# Substitutions in a minibinder against a Haladaptatus universal stress protein

The target is a universal stress protein from an unclassified Haladaptatus.

Target sequence: MRILVAIDSSECSFTALSYALDLYEMGGVELDVVHVTDFKTDATEALVAKAREMLADAGIDTEPEVVTNLGLDTPKASVRVGQRIVELATERGADQIVVGRHGETGMLEKIILGSTSETVVKGAEIPVTVIPA

Starting binder sequence: QIRPDSLIAKIFGRNLLPAIQDKYGPLGIVTIWPVKVGDKIATAEMVIDKDGLTISIELPDGRVAEVSAKKDDKETVNDVYAKAKEKAAQ

Modelled complex:
Amino acid sequence: MRILVAIDSSECSFTALSYALDLYEMGGVELDVVHVTDFKTDATEALVAKAREMLADAGIDTEPEVVTNLGLDTPKASVRVGQRIVELATERGADQIVVGRHGETGMLEKIILGSTSETVVKGAEIPVTVIPA
Amino acid sequence: QIRPDSLIAKIFGRNLLPAIQDKYGPLGIVTIWPVKVGDKIATAEMVIDKDGLTISIELPDGRVAEVSAKKDDKETVNDVYAKAKEKAAQ
Repeated sequence: MRILVAIDSSECSFTALSYALDLYEMGGVELDVVHVTDFKTDATEALVAKAREMLADAGIDTEPEVVTNLGLDTPKASVRVGQRIVELATERGADQIVVGRHGETGMLEKIILGSTSETVVKGAEIPVTVIPA
Repeated sequence: QIRPDSLIAKIFGRNLLPAIQDKYGPLGIVTIWPVKVGDKIATAEMVIDKDGLTISIELPDGRVAEVSAKKDDKETVNDVYAKAKEKAAQ
């Protein structure tokens, strides 16, 4: 089983990584940890370093990957990111996508998907697991 | 295409449900996938929380077939999913 985990700076995306690592610990799982963004920033280095530490603590030697969102002509960045996550999942033969429910926005009384998570859910033909904050 | 069905069974049929509910149940985990109901493609949503497991299948016309099991029930994800699919087909 191959799981693609998409992370950003949000707490919920790192909870998503923790969930995927718990699935990995049961065996028979390969993890792809990605950060999809238009441009790398200093915040990118920090989130990658945090993810690398979590992977290393689980005994995983795979590096988190930064994927720039190129070639898509969609004006909304979160939609571009979500579309690229779905494309990556297909390209890599992922069996499940794991994402955070919200970016940096707080939770409301109802389950609300962030624009990236909504794009992934609508575009994917494989199970998508969404982790709240 | 049966890939999503087999993946759901593989992910949650490993007797992991109690551990997932204990650690992530207070937050609630949502898994979403496409499911074929007759000749239509519906959307399945599974919520795993501290109290139990709920699977809802929303058909293109907006009708929702929902089945729940409490944490203490002996029903598996596959049991709840089979009931939800049967209800959606009605």

All structures and binding outcomes here come from computation, not from experiment.

## L7->V/T31->H/P34->Q

Variant L7->V/T31->H/P34->Q is predicted to be strongly affinity-lowering relative to the starting design. In the binder's first helix, the shorter V7 leaves target D95 and P127 for M1. In its first strand, H31 still meets target T129 but lacks threonine's hydrogen bond, and Q34 gives up proline's contact with target E125. Any of these losses could contribute, and the starting design remains the running best.

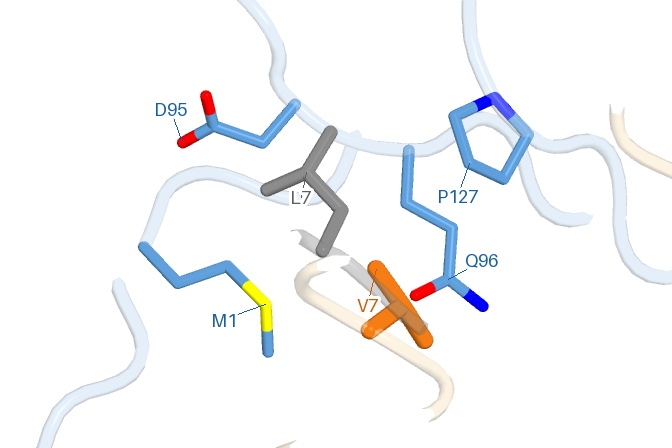
L7->V near target M1, D95, Q96 and P127, with the old side chain gray, the new one orange and target residues blue. Only one of the repeated predictions is pictured each time, with dashes for its possible hydrogen bonds; the discussion ignores those that don't recur across predictions.

## L7->W

In the L7->W variant, predicted recognition of the target is better. Tryptophan keeps the contact with target P127 and drops the one with D95, while binder I11 gains target L23 and binder T31 fits more closely against target T129. A broad aromatic ring plausibly suits the nonpolar proline surface. This variant becomes the running best.

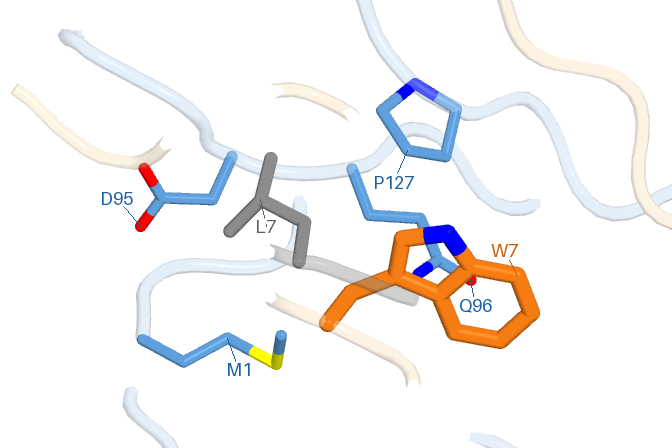
L7->W with target M1, D95, Q96 and P127.

## R3->P/L27->I/V30->I

For binding to the target, R3->P/L27->I/V30->I is predicted to be beneficial. Binder R3, in the N-terminal loop, has no stable contact in the running best, whereas P3 rests against target E125 and I126. Binder I27 retains target A133, and I30 retains both target I111 and the backbone hydrogen bonding to V130. The proline contacts are the visible difference, but no substitution is isolated. All three are carried forward.

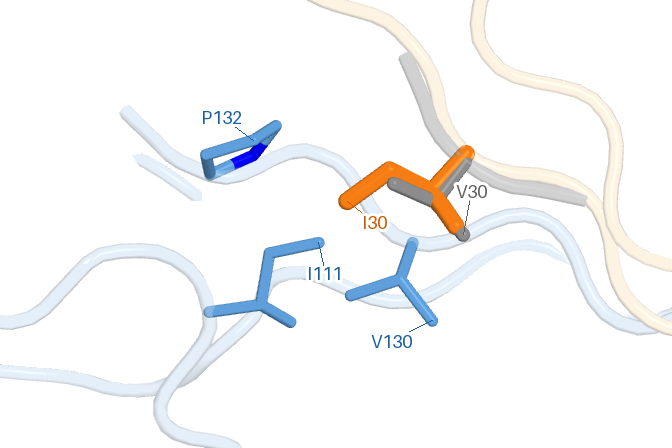
V30->I with target I111, V130 and P132.

## Q21->K/G28->P/E58->F

When Q21->K/G28->P/E58->F is modeled, the complex is greatly destabilized. Binder loop position 21 stays clear of the target, P28 sits more fully against target P132 than glycine does, and F58, in the binder's third strand, only grazes target K110. Binder P3 loses target E125, but other contacts appear, so these changes hardly explain so large a decline. The running best is unchanged.

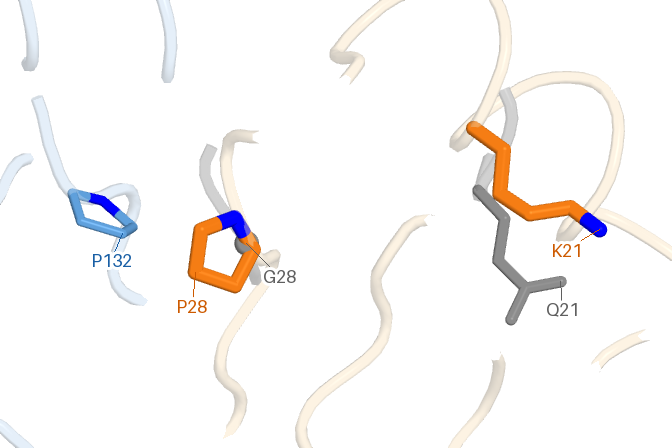
G28->P and Q21->K, with target P132.

## Y24->S/I30->R/I32->V

Variant Y24->S/I30->R/I32->V is predicted to be strongly affinity-lowering, with no reliable placement on the target. In the running best, binder loop residue Y24 lies against target helix residues T15, Y19 and D22 and hydrogen-bonds to S18, D22 and the backbone of S18 and Y19. Serine probably cannot span this site. R30 also puts a charge where isoleucine meets target I111, and V32 shortens the side chain facing target V121. None is kept.

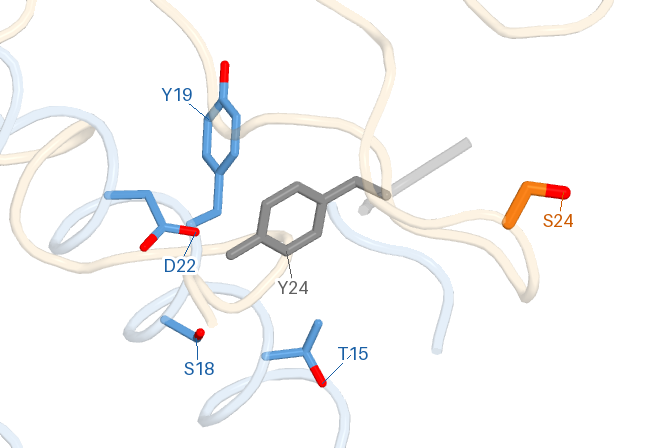
Y24->S, with the variant laid onto the earlier design's pose, beside target T15, S18, Y19 and D22.

## E58->F

In the E58->F variant, predicted recognition is poorer. Binder E58 has no persistent target contact, and phenylalanine only brushes target E109, while binder P3 again loses target E125. The ring may be costly because it finds no nonpolar partner, although the contacts do not establish this. E58 is retained.

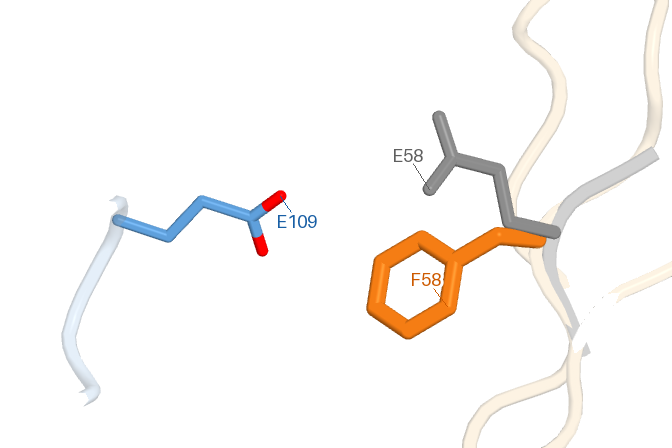
E58->F with target E109.

## Q21->K

For predicted binding, Q21->K is harmful. Neither side chain at this binder loop position engages the target. Nearby, binder Y24 loses its contact with target T15 and its hydrogen bond to the S18 side chain, which suggests an indirect effect in this sequence context. The running best stands.

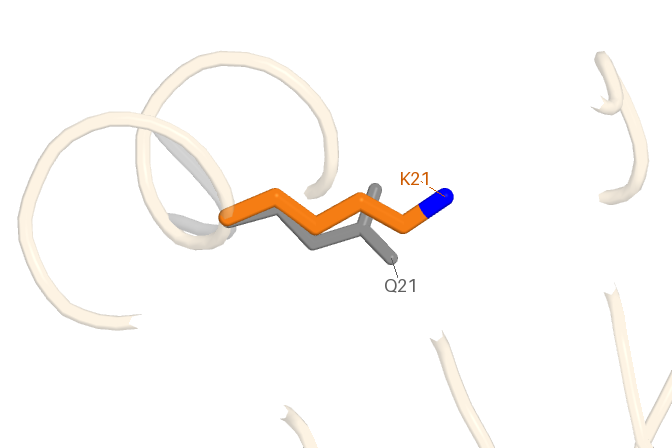
Q21->K, with no target residue close enough to be drawn.

## G28->P

When G28->P is modeled, the stability of the complex is essentially unaffected. Proline turns a marginal contact with target P132 into a full one, and binder K23 settles against target D22, without a clear gain. Of the substitutions in Q21->K/G28->P/E58->F, this is the only one tolerated alone, so the other two more likely drive that decline. G28 stays.

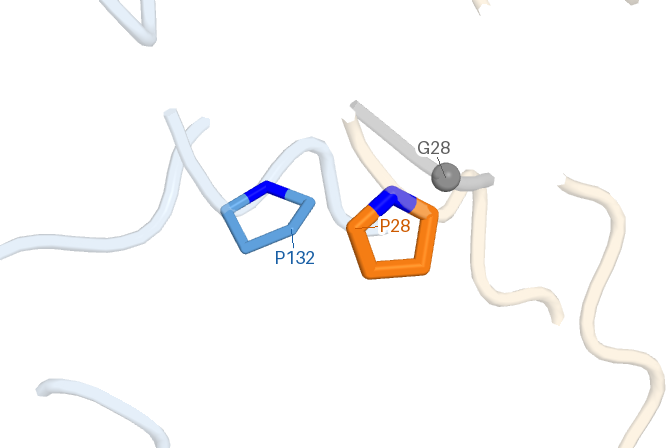
G28->P with target P132.

## Y24->R/I29->V/T31->N

Variant Y24->R/I29->V/T31->N is predicted to lower affinity sharply, and its binding mode is uncertain. It removes the binder's aromatic ring at the target helix, trims the strand residue that contacts target Y19 and I131, and replaces the threonine hydrogen-bonded to target T129. Without a dependable structure, these effects cannot be separated. The variant is discarded.

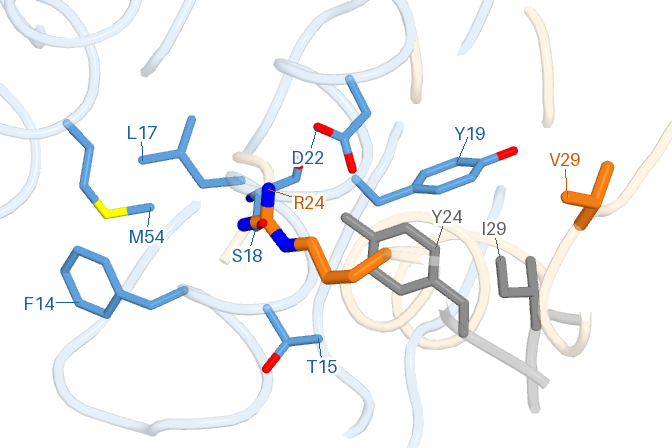
Y24->R and I29->V, with the variant laid onto the earlier design's pose, amid target residues including T15, S18, Y19 and D22.

## Q1->R/I27->Q/I29->Y

In the Q1->R/I27->Q/I29->Y variant, predicted recognition is much poorer. The binder's first residue only skims target E125 in either form. Q27 replaces a nonpolar contact with target A133 by glancing ones with P132 and A133. Y29 still meets target Y19 and I131, while binder K10 loses target M1. Polarity at 27 or bulk at 29 may be responsible, and nothing is carried forward.

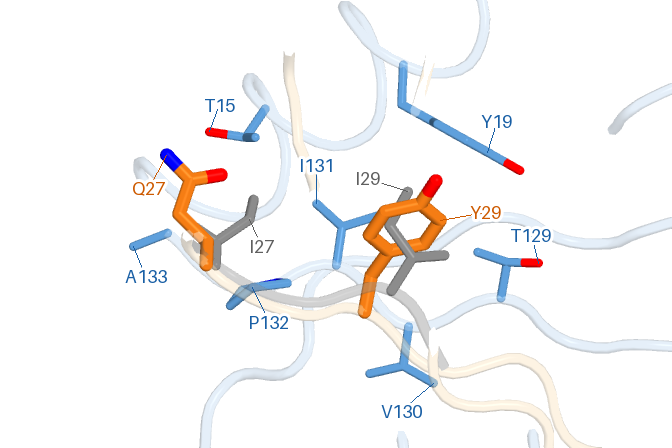
I29->Y and I27->Q, with target residues including Y19, I131, P132 and A133.

## K23->Y/I27->T/P34->T

For predicted binding, K23->Y/I27->T/P34->T is very harmful. Binder Y23 cannot form lysine's salt bridge with target D22 and only grazes target T15 and S18. T27 leaves target A133, and T34 disengages from target E125. Binder R14 and Y24 also lose hydrogen bonds to the target backbone at M26 and S18, respectively. The weakening appears widespread, and the running best is unchanged.

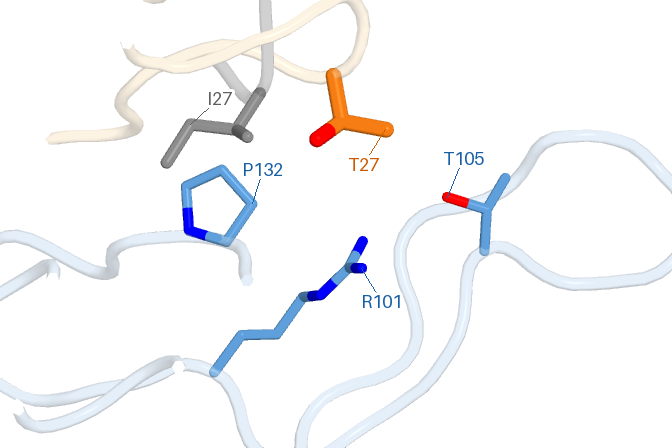
I27->T, with the old binder laid onto the new pose, near target R101, T105 and P132.

## L16->E/K23->E/I30->F

When L16->E/K23->E/I30->F is modeled, the complex is greatly destabilized and no trustworthy arrangement emerges. E16 puts a charge where the binder's helix meets nonpolar target M26. E23 replaces the salt-bridge partner of target D22 with a like charge, probably causing repulsion, and F30 adds bulk beside target I111. Their separate costs are unknown, and none is kept.

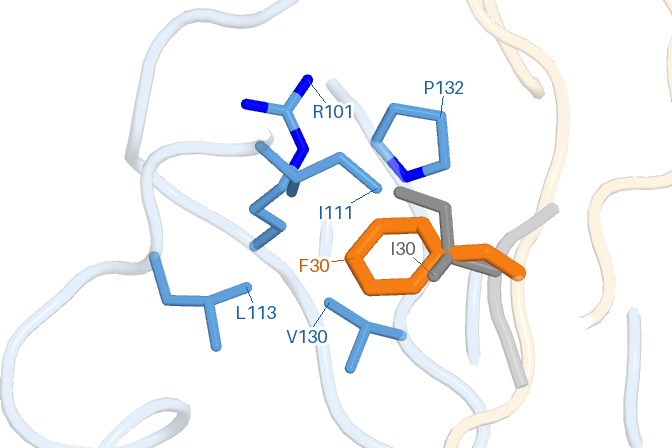
I30->F with target R101, I111, L113, V130 and P132.

## F12->W/Y24->Q/I27->K

Variant F12->W/Y24->Q/I27->K is predicted to be strongly affinity-lowering and cannot be placed reliably. Binder helix residue F12 has only slight contact with target Y19, and tryptophan enlarges it. Q24 can hydrogen-bond but lacks tyrosine's flat ring, while K27 brings a charge to target A133. The result resembles those of the earlier variants lacking Y24, and the running best stands.

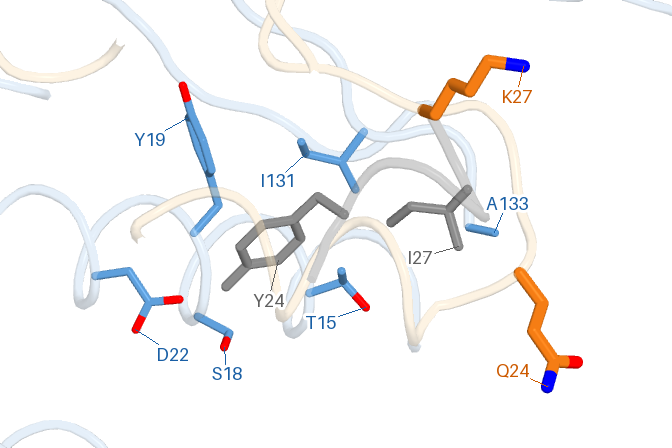
Y24->Q and I27->K, with the variant laid onto the earlier design's pose, near target T15, S18, Y19, D22, I131 and A133.

## G28->L/I29->V/I30->L

In the G28->L/I29->V/I30->L variant, predicted recognition is poorer. Binder L28 gains fuller contact with target P132, V29 keeps target Y19 and I131, and L30 keeps target I111 and the backbone pairing with V130. Only the hydrogen bond from binder Y24 to the target S18 side chain disappears, so the contacts explain little. The variant is not adopted.

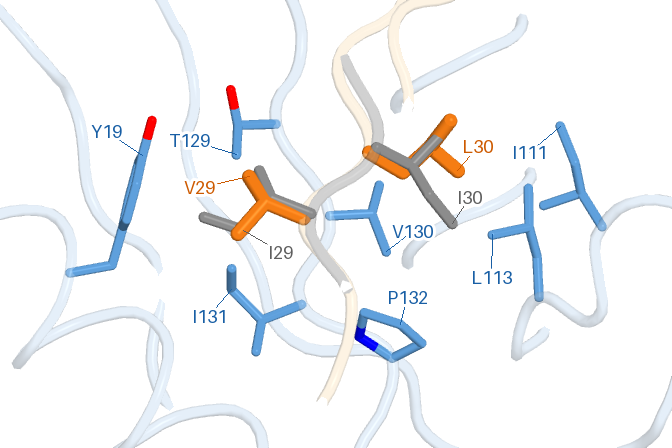
I30->L and I29->V, with target residues including Y19, I111, V130 and I131.

## Y24->R

For predicted binding, Y24->R is very harmful. Arginine only brushes target Y19 and reproduces none of tyrosine's hydrogen bonds, even though its charge complements target D22. Binder P3, R14 and I27 lose contacts too. Tyrosine's rigid ring and hydroxyl therefore appear to anchor the binder, and their removal could suffice to explain the decline of Y24->R/I29->V/T31->N. Y24 is retained.

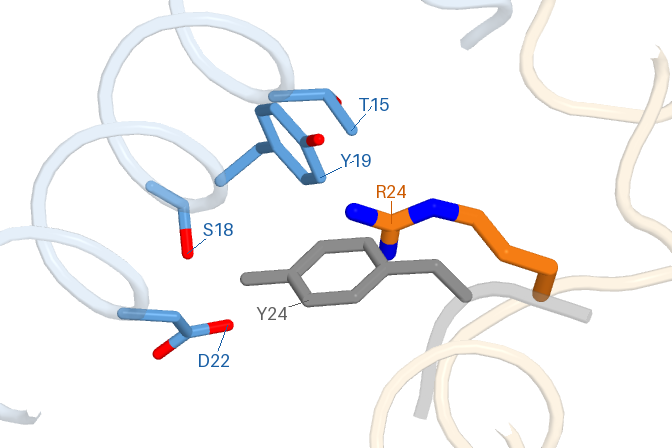
Y24->R with target T15, S18, Y19 and D22.

## I30->T

When I30->T is modeled, the complex is about as stable as before. Binder T30 loses the contact with target I111 but preserves the backbone hydrogen bonding to V130. Strand pairing seems to matter more here than that side-chain contact, and threonine's branched shape suits a strand. With no clear gain, I30 stays.

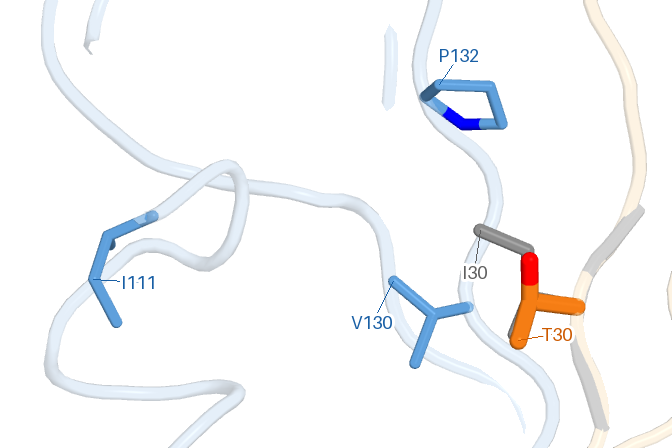
I30->T with target I111, V130 and P132.

## I29->T

Variant I29->T is predicted to be affinity-preserving. Threonine, branched like isoleucine, still contacts target Y19 and I131, which may explain the tolerance. Elsewhere, binder W7 gains target M1 and R14 bonds to the target G27 backbone, while P3 loses target E125 and Y24 loses its bond to the S18 side chain. The running best keeps I29.

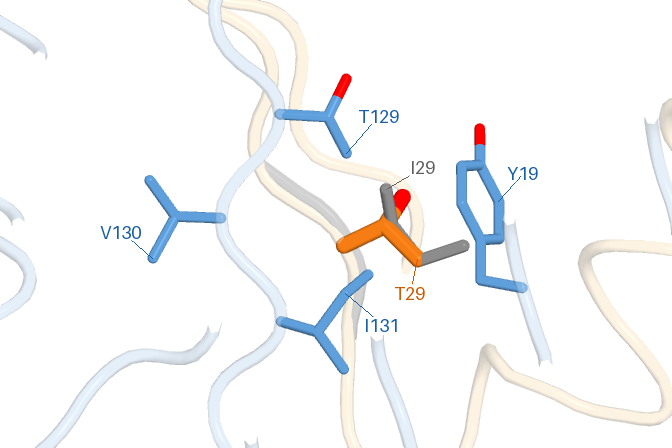
I29->T with target Y19, T129, V130 and I131.

## K10->R/I29->A/I32->S

In the K10->R/I29->A/I32->S variant, predicted recognition is much poorer. Binder R10 only grazes target M1, which lysine contacts fully. A29 loses target Y19 and hardly reaches I131. S32 keeps the backbone pairing with target V128 but loses V121. The pairing seems insufficient with both strand side chains shortened, although R10 may also contribute. None is kept.

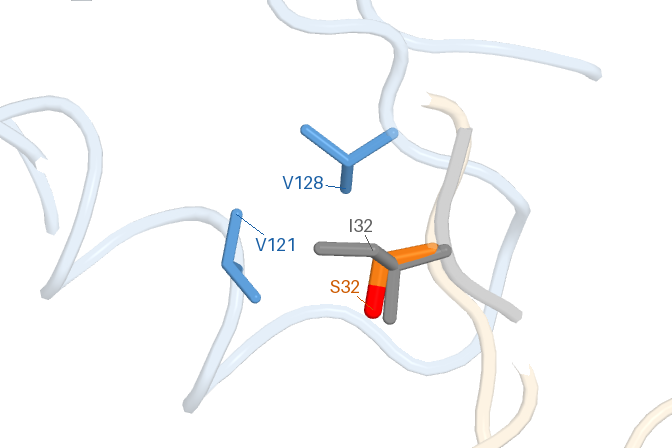
I32->S with target V121 and V128.

## W7->L/P18->L/Q21->K

For predicted binding, W7->L/P18->L/Q21->K is beneficial. Binder L7, the starting residue, regains target D95 alongside P127. In the same helix, P18 has no stable target contact, whereas L18 lies against target Y19, D22, L23 and M26. Binder K21 just reaches target D22.

Leucine at 18 plausibly covers a largely nonpolar patch and may also regularize the helix. It is the likeliest source of the gain, since L7 previously fared worse than W7 and Q21->K alone is unfavorable, but it is not tested separately. All three substitutions are carried forward.

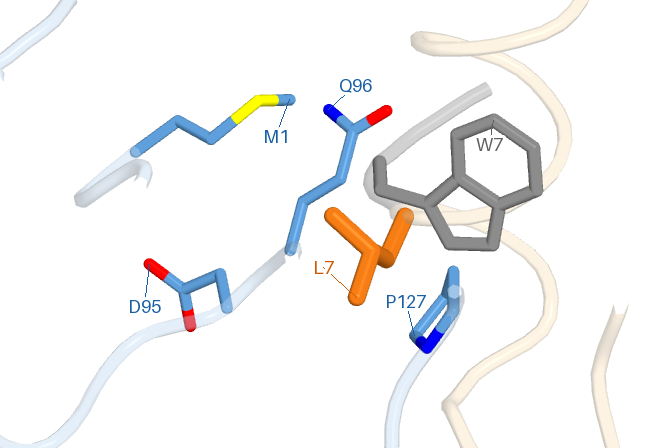
W7->L with target M1, D95, Q96 and P127.

## Final design

The last variant is the overall best. It differs from the start by R3->P/P18->L/Q21->K/L27->I/V30->I, has a confidently modeled interface and is predicted to bind far better.

Final binder sequence: QIPPDSLIAKIFGRNLLLAIKDKYGPIGIITIWPVKVGDKIATAEMVIDKDGLTISIELPDGRVAEVSAKKDDKETVNDVYAKAKEKAAQ

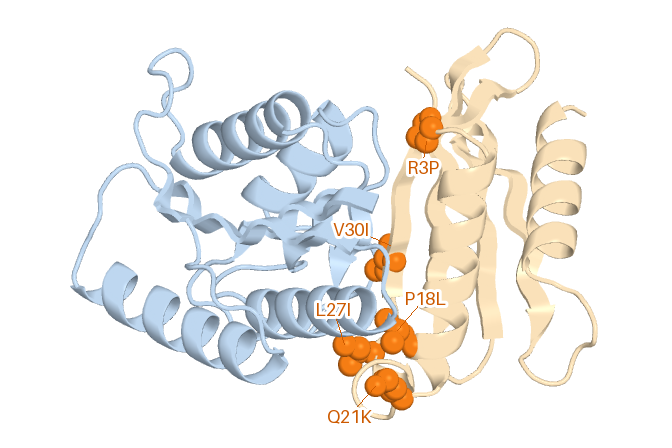
The whole final complex, with the target pale blue, the binder pale orange and side chains that differ from the start as orange spheres.

## What the predictions favor against this target

The predictions favor tyrosine at binder position 24, with its ring against target Y19 and D22 and hydrogen bonds to the same helix. Every variant lacking it is predicted to bind far worse, although only arginine is tested alone.

They also favor a binder strand paired with target V128 and V130 through positions 32 and 30. The best design has isoleucine at 32 against target V121, isoleucine at 29 against Y19 and I131, and threonine at 31 bonded to T129. Threonine is tolerated at either 29 or 30.

Nonpolar side chains suit the surrounding surface. These include binder L18 against target Y19, L23 and M26, leucine or tryptophan at 7 against P127, P3 near I126, I27 at A133 and P34 at E125. Apart from position 7, their support comes from combined substitutions.

The predictions argue against phenylalanine at binder position 58 and against Q21->K on its own. Less certainly, they disfavor an acidic residue facing target D22, polar residues at binder position 27, very small side chains at 29 and 32, and bulky or charged ones at 29 or 30. Added contact with target P132 from position 28 brings no predicted advantage.